# Designing a minibinder for the TAF14b YEATS domain

A lone cysteine sits in a loop beside a hydrophobic patch on our target, the YEATS domain of Arabidopsis thaliana transcription initiation factor TFIID subunit 14b.

Target sequence: KLKDIEISVPIVYGNVAFWLGKKASEYQSHKWAVYVRGATNEDISVVVKKVVFQLHSSFNSPTRVIEEPPFEVSESGWGEFEIAMTLHFHSDVCDKPLSLYHHLKLYPEDESGPLTMKKPVVVESYDEIVFPDPSESFLARVQNH

Starting 78-residue binder: GEYFVLIFPSEYEDYAPELIEKAKKKFPGLEIREAAVSSKEELNEFRKNNPIEYLLKFSVEIDGKKLTVYGFTLSPEN

Predicted structure:
Amino acid sequence: KLKDIEISVPIVYGNVAFWLGKKASEYQSHKWAVYVRGATNEDISVVVKKVVFQLHSSFNSPTRVIEEPPFEVSESGWGEFEIAMTLHFHSDVCDKPLSLYHHLKLYPEDESGPLTMKKPVVVESYDEIVFPDPSESFLARVQNH
Amino acid sequence: GEYFVLIFPSEYEDYAPELIEKAKKKFPGLEIREAAVSSKEELNEFRKNNPIEYLLKFSVEIDGKKLTVYGFTLSPEN
């Protein structure tokens, strides 16, 4: 362990959603993707081993395990619900996973205007994960990447 | 089980109920405990005195202003 050193990992998590337009139906109105990424699109797989996405129980295989970037899940539907994203780190980083929660957003805040396929809904959160006193192998991997 | 320790600047102590509610939305199902700190030295004392593997740093909006806060989870002793 390296005392008095911190590694900060800025991340963005959230969703993008597109209305399906002419193909929209009562049960399949939107296409969307939920994701976790580096805040400047850096490769967070140097820190994150896998991300487990927990979707609504109505989806087939609602627990989705993504073991390499891009850490994302794409689906279609009509409903807004909470998605848990559990980040599992490499063993030289941290044994304790981090659970993040995002409420899937499909419908824009201004509901008075017409829907359009060219205006996606994007809702994102920015967090930083701060690792104090990192291991030498973790620091070396971050510095060499 | 687990609880989330929300750490924020002590000048915002009067906003603690609102800060706790925002943290509950971010971490549904976790008990939220607050810790006001007046300096980075005080934050570092918290880190030294607890088994913290990482801190989460994020922003909260209070009265139209963005406030940077920190947090981490702990488990109760068995």
């Amino acid at each position: 362990k390296l005392k008095d050193i911190e590694i900060s990992v800025p991340i963005v998590y959230g969703n993008v959603a597109f209305w399906l337009g002419k193909k929209a139906s009562e049960y399949q109105s939107h296409k969307w993707a939920v994701y976790v990424r580096g805040a400047t699109n850096e490769d967070i797989s140097v820190v994150v081993k896998k991300v487990v996405f927990q979707l609504h129980s109505s989806f087939n295989s609602p627990t989705r395990v993504i073991e390499e970037p891009p850490f994302e899940v794409s689906e279609s539907g009509w409903g807004e619900f909470e998605i848990a994203m559990t980040l599992h780190f490499h063993s030289d980083v941290c044994d304790k996973p981090l659970s993040l929660y995002h409420h899937l957003k499909l419908y824009p805040e201004d509901e008075s205007g017409p829907l359009t396929m060219k205006k996606p809904v994007v809702v994102e959160s920015y967090d930083e994960i701060v690792f104090p006193d990192p291991s030498e192998s973790f620091l070396a991997r971050v510095q060499n990447h | 089980g687990e609880y989330f320790v929300l750490i924020f600047p002590s000048e915002y102590e009067d906003y603690a109920p609102e800060l706790i509610e925002k943290a509950k939305k971010k971490f549904p199902g976790l008990e939220i405990r607050e810790a006001a700190v007046s300096s980075k030295e005080e934050l570092n004392e918290f880190r030294k005195n607890n088994p913290i593997e990482y801190l989460l740093k994020f922003s909260v909006e209070i009265d139209g202003k963005k406030l940077t806060v920190y947090g981490f989870t702990l488990s109760p002793e068995n």

All structures, and every verdict on whether a change helps or hurts binding, are computed rather than measured.

Initially, binder Leu55 and Lys57 pair backbones with target Val130 and Glu128, while binder Tyr54 lies against the patch and its cysteine, Cys94. Each variant alters the parent sequence, meaning the best binder so far.

1. Aspartate replaces Pro17, serine Glu34, lysine Asn49 and asparagine Glu53. Per the run, this appears to compromise predicted binding severely. No reliable complex emerges. Only Glu53 had steady contacts, with target Cys94 through Lys96, but the other changes could matter through the fold. The parent sequence stays.

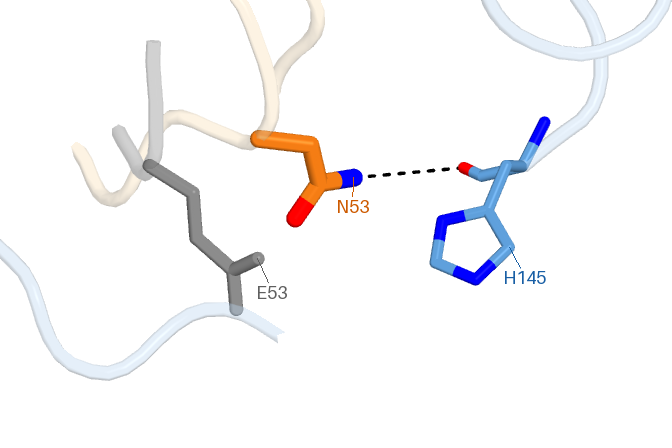
Asparagine in place of Glu53, with the old binder overlaid on the new pose: old side chain gray, new orange, target His145 blue. The close-ups each come from a single predicted structure, whose polar contacts are dashed; only those that persist from model to model count as bonds in the text.

2. Glutamate replaces Lys22, tyrosine Arg47, arginine Lys48 and proline Glu53. In the model, this variant seems to bind about as strongly as the parent sequence, which is retained. Pro53 loses hydrogen bonds to the target backbone and Tyr47 trades a salt bridge to target Glu6 for a hydrogen bond. Arg48 may compensate by pairing with target Asp4 and Asp133.

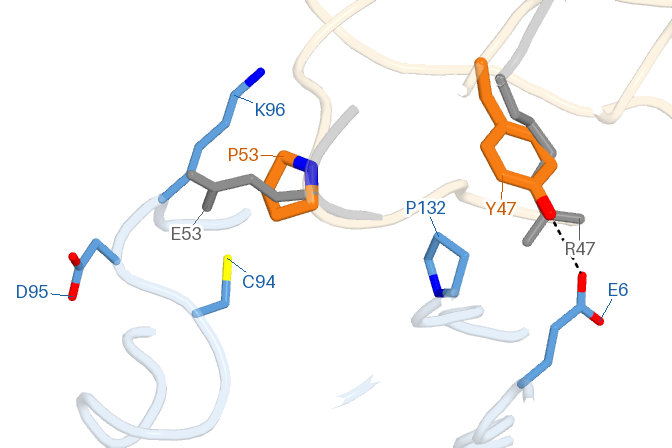
Proline in place of Glu53 and tyrosine in place of Arg47, with target Glu6, Cys94, Lys96 and Pro132.

3. With lysine in place of Pro9 and Ser75, phenylalanine in place of Arg47 and glutamate in place of Pro76, the predicted hold is essentially unchanged. Phe47 gives up arginine's contacts with target Glu6 and Pro132, suggesting these are dispensable here. The parent sequence stays.

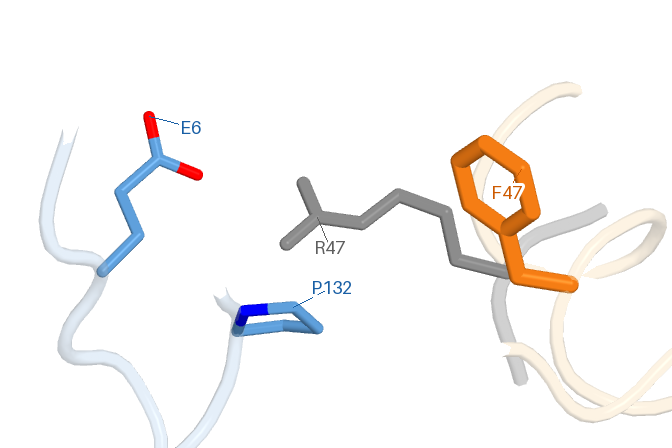
Phenylalanine in place of Arg47, with target Glu6 and Pro132.

4. Tyrosine replaces Leu30, leucine Phe46, tryptophan Tyr54 and asparagine Ser75. The computed binding outlook is slightly positive. In a binder loop, Tyr30 reaches target Tyr101, which leucine did not. Trp54 adds a hydrogen bond to the target's Lys96 backbone but sheds packing with its Phe89, Cys94 and Ile129. Either aromatic could be responsible, and all four changes carry forward.

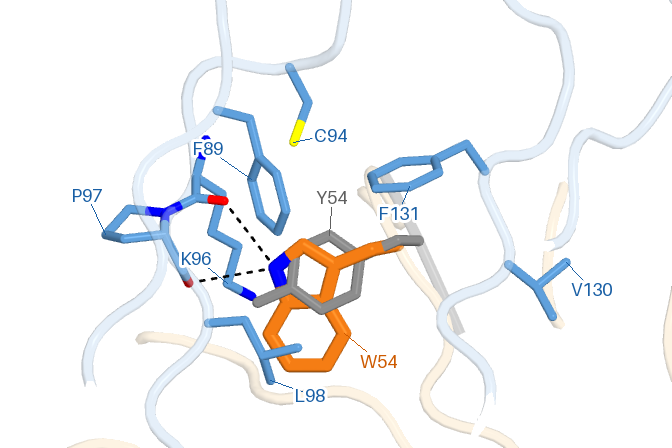
Tryptophan in place of Tyr54, with target Phe89, Cys94, Lys96, Leu98 and Phe131.

5. Serine replaces Arg47, tyrosine Trp54, and proline both Glu53 and Thr68. This appears to compromise predicted binding, and is dropped. Ser47 loses salt bridges to target Glu6 and Asp133, and positions 53 and 54 stop hydrogen-bonding to target Lys96. Pro68, lacking an amide hydrogen, may also disturb its strand.

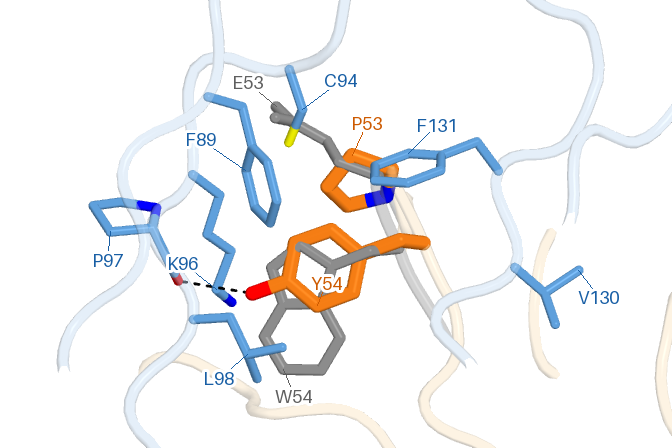
Tyrosine in place of Trp54 and proline in place of Glu53, with target Cys94, Lys96 and Phe131.

6. Threonine replaces Pro28, valine Tyr30, tyrosine Leu55 and glutamine Thr73. The modelled variant seems to bind far less strongly than the parent sequence, which stands. Thr28 and Tyr55 gain hydrogen bonds to target Glu82 and Glu6. However, position 28 leaves target Tyr101 and Trp54 loses its bond to target Pro97, losses that may outweigh the gains.

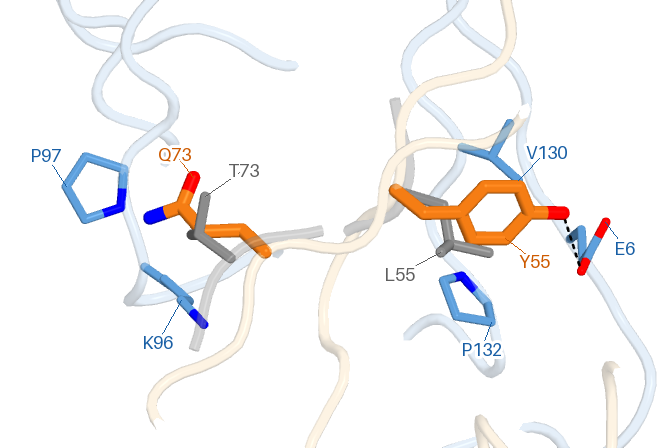
Tyrosine in place of Leu55 and glutamine in place of Thr73, with target Glu6, Lys96 and Val130.

7. With asparagine in place of Pro28 and Phe58, isoleucine in place of Arg47 and arginine in place of Glu53, the predicted hold loosens sharply. New polar contacts reach target Glu82, Asp95 and Asp127, but apparently cannot repay Arg47's salt bridges and Pro28's packing against target Tyr101. Nothing is kept.

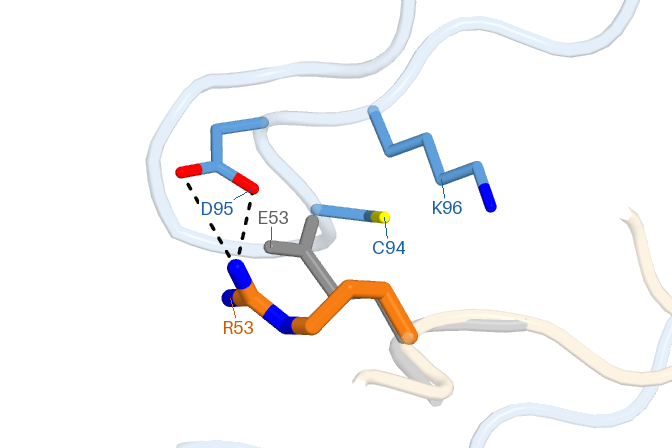
Arginine in place of Glu53, with target Cys94, Asp95 and Lys96.

8. Lysine replaces Tyr30, glycine Glu53, serine Phe58 and glutamine Thr73. The computed binding outlook is negative, so the parent sequence stays. Lys30 still meets target Tyr101 and Ser58 bonds to target Asp127, while positions 53 and 73 release target Lys96. The costs cannot be separated here.

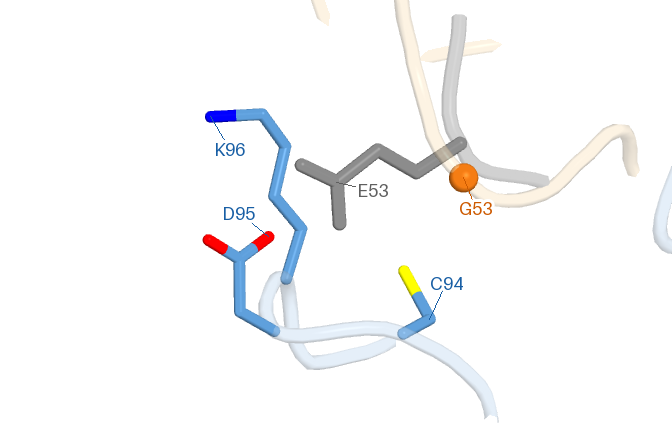
Glycine in place of Glu53, with target Cys94, Asp95 and Lys96.

9. Valine replaces Ala35, tyrosine Trp54, isoleucine Leu55 and arginine Lys57. Per the run, this appears to weaken predicted binding, and is discarded. Strand pairing survives, and Ile55 adds packing against target Val130. Tyr54 touches more of the patch but lacks tryptophan's hydrogen bond to target Lys96, one plausible cost.

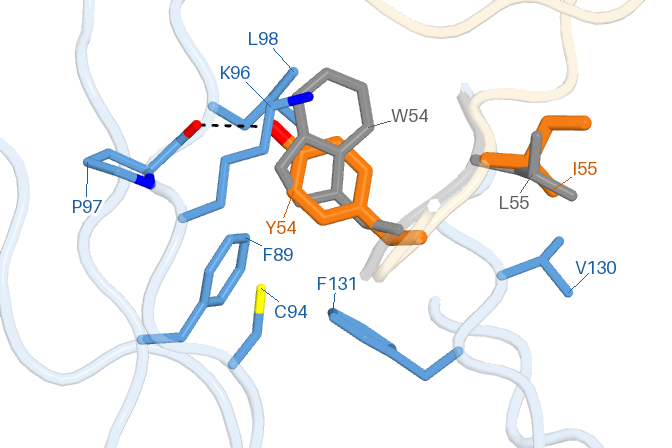
Tyrosine in place of Trp54 and isoleucine in place of Leu55, with target Lys96, Val130 and Phe131.

10. Glycine replaces Glu53 and glutamine Thr73. The modelled variant seems to bind more strongly, and becomes the parent sequence. Gln73 leaves target Lys96 to hydrogen-bond with the backbone of target Ser99. Gly53 only grazes the surface, but its flexibility may help Trp54, which now reaches target Phe89. Variant 8 also had this pair, implicating Lys30, Ser58 or both in that setback.

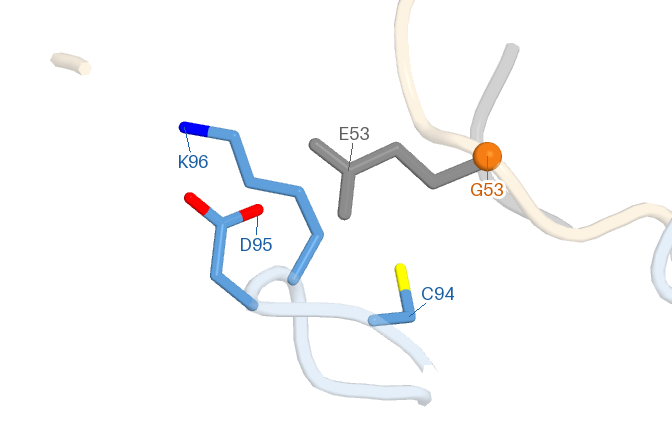
Glycine in place of Glu53, with target Cys94, Asp95 and Lys96.

11. With serine in place of Phe58 and lysine in place of Pro76, the predicted hold loosens, and neither is kept. Ser58 bonds to target Asp127, which phenylalanine merely brushed, yet binder Lys26 and Tyr30 lose hydrogen bonds to target Tyr13 and Tyr101. Position 76 makes no steady contact. Perhaps Phe58 supports the binder's own packing.

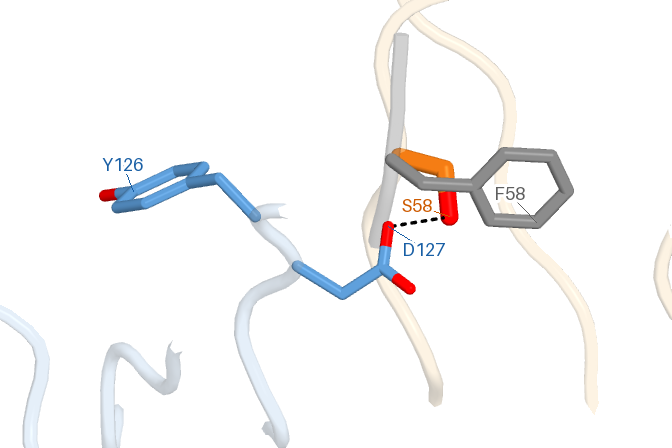
Serine in place of Phe58, with target Tyr126 and Asp127.

12. Isoleucine replaces Tyr30, glutamate Arg47, lysine Leu56 and leucine Gln73. The computed binding outlook is strongly negative, and the parent sequence stands. The old side chains engaged target Tyr101, Glu6, Asp127 and Ser99, respectively. The variant finds no dependable placement, possibly because so much of the interface changes together.

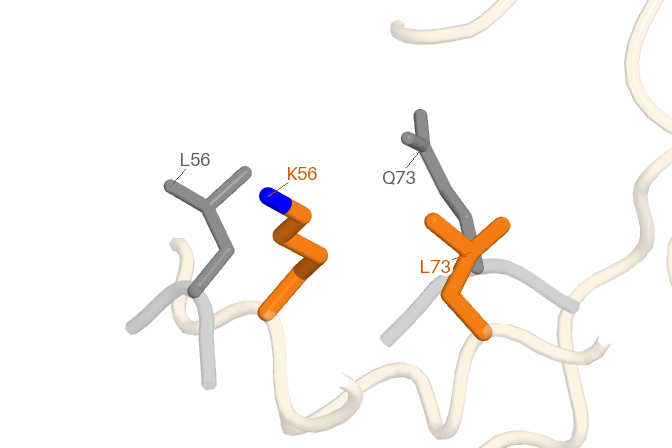
Lysine in place of Leu56 and leucine in place of Gln73, with the old binder overlaid on the new pose.

13. Isoleucine replaces Phe8 and asparagine Glu77. This appears to compromise predicted binding, and is dropped. Neither position steadily touches the target before or after, so direct contacts offer no explanation. Binder Phe27 and Pro28 lose packing with target Tyr101 and Glu82, hinting at an indirect effect.

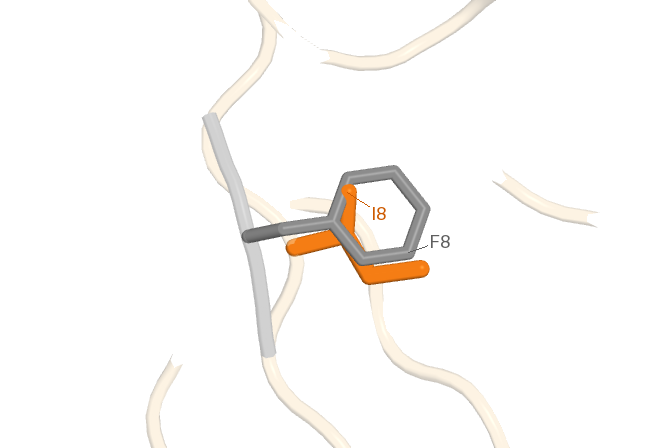
Isoleucine in place of binder Phe8.

14. Arginine replaces Lys48, glutamate Gly53, tyrosine Trp54 and threonine Gln73. In the model, this variant seems to bind less strongly than the parent sequence, which remains. Glu53 and Thr73 recover their bonds to target Lys96, but position 73 leaves target Ser99 and Tyr30 leaves target Tyr101, apparently a poor exchange.

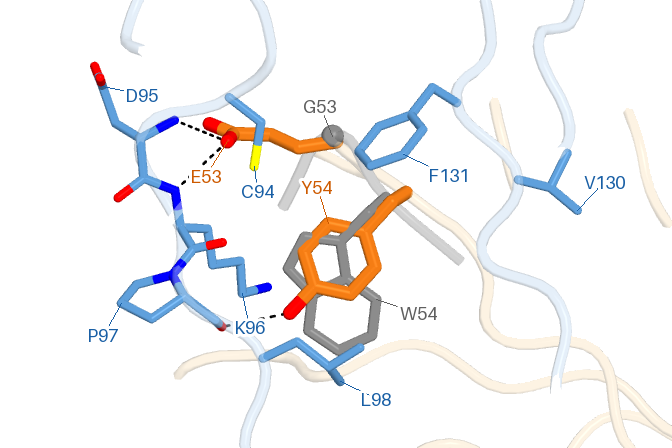
Tyrosine in place of Trp54 and glutamate in place of Gly53, with target Cys94, Asp95, Lys96 and Phe131.

15. With glutamate in place of Asp14, arginine for Lys48, lysine for Asn50 and aspartate for Pro51, the predicted hold tightens slightly. On the second helix, Arg48 turns a glancing contact into a salt bridge with target Asp133, though nearby target Lys3 may repel it. Lys50 adds a backbone hydrogen bond to target Lys96, while Glu14 and Asp51 make little or no contact. All four carry forward.

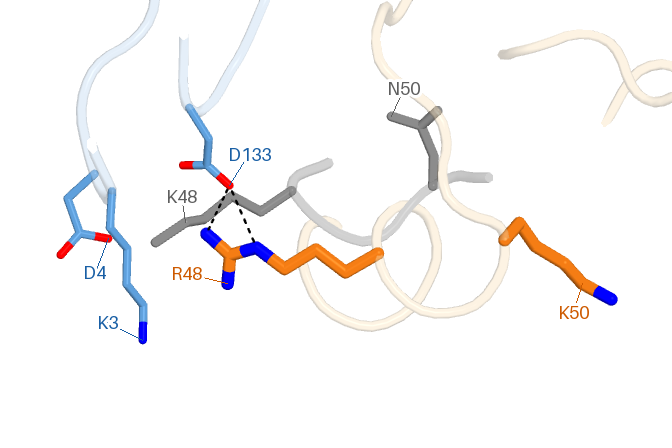
Arginine in place of Lys48 and lysine in place of Asn50, old binder overlaid on the new pose, with target Lys3, Asp4 and Asp133.

16. Tryptophan replaces Pro28, valine Tyr30, asparagine Leu56 and tyrosine Lys57. The computed binding outlook is strongly negative, and nothing is kept. No credible complex forms, plausibly because both the loop against target Tyr101 and the paired strand are altered, including Lys57's salt bridge to target Glu128.

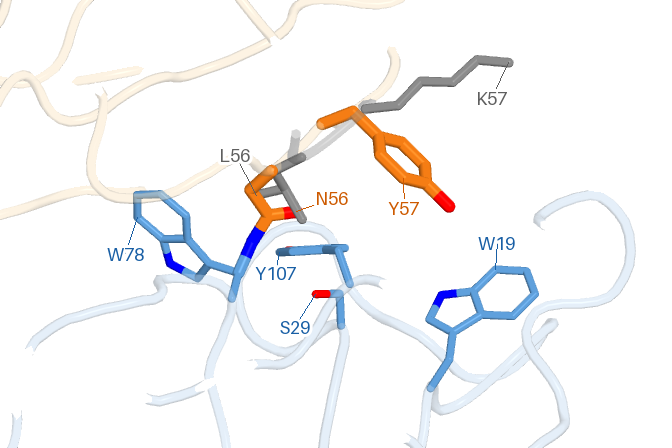
Asparagine in place of Leu56 and tyrosine in place of Lys57, old binder overlaid on the new pose, with target Trp19, Ser29, Trp78 and Tyr107.

17. Leucine replaces Tyr30, proline Asp51, tyrosine Trp54 and threonine Gln73. Per the run, these reversions appear to compromise predicted binding severely, and are discarded. The binder shifts: Tyr54 still covers the patch, but positions 27 and 30 leave target Tyr101 and position 73 leaves target Ser99. Those contacts may help set its orientation.

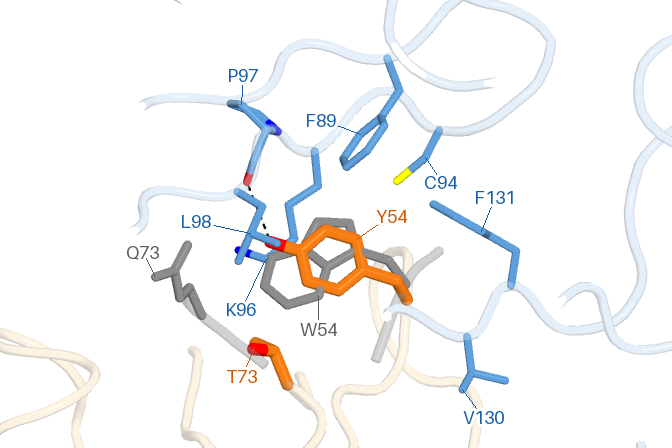
Tyrosine in place of Trp54 and threonine in place of Gln73, with target Phe89, Cys94, Lys96 and Phe131.

The best design is variant 15, which inherits the changes of variants 4 and 10. It is predicted to be far better than the start, with a confidently modelled interface.

Final sequence: GEYFVLIFPSEYEEYAPELIEKAKKKFPGYEIREAAVSSKEELNELRRNKDIGWLLKFSVEIDGKKLTVYGFQLNPEN

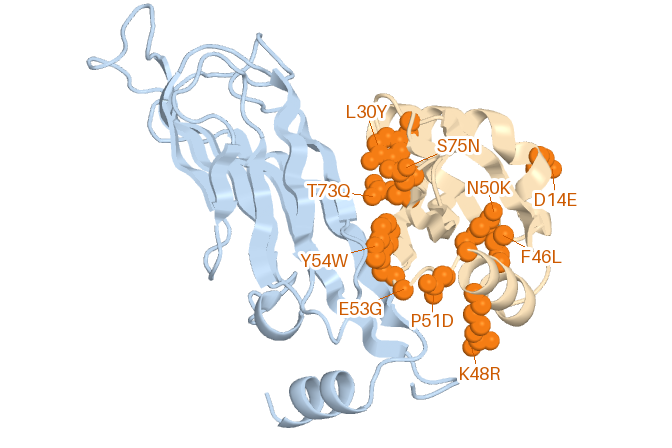
The final complex, target pale blue and binder pale orange, with side chains that differ from the start as orange spheres.

The predictions favor a binder strand whose positions 55 and 57 pair with target Val130 and Glu128, with Leu56 between them and Lys57 supplying a salt bridge. Beside it they favor tryptophan at 54, following a flexible glycine, to cover the hydrophobic patch and bond to the backbone of target Lys96 and Pro97. Binder Phe27, Pro28 and Tyr30 offer rings to target Tyr101, and glutamine at 73 has the reach for target Ser99. Basic side chains at binder positions 26, 40, 47 and 48 complement target Asp127, Glu6 and Asp133.

Because changes always come in groups, individual preferences remain inferences. Still, the predictions argue against returning binder position 54 to tyrosine, replacing Pro28 or Tyr30, making position 56 polar, or trading Phe58 for a small polar residue, even one that gains a hydrogen bond.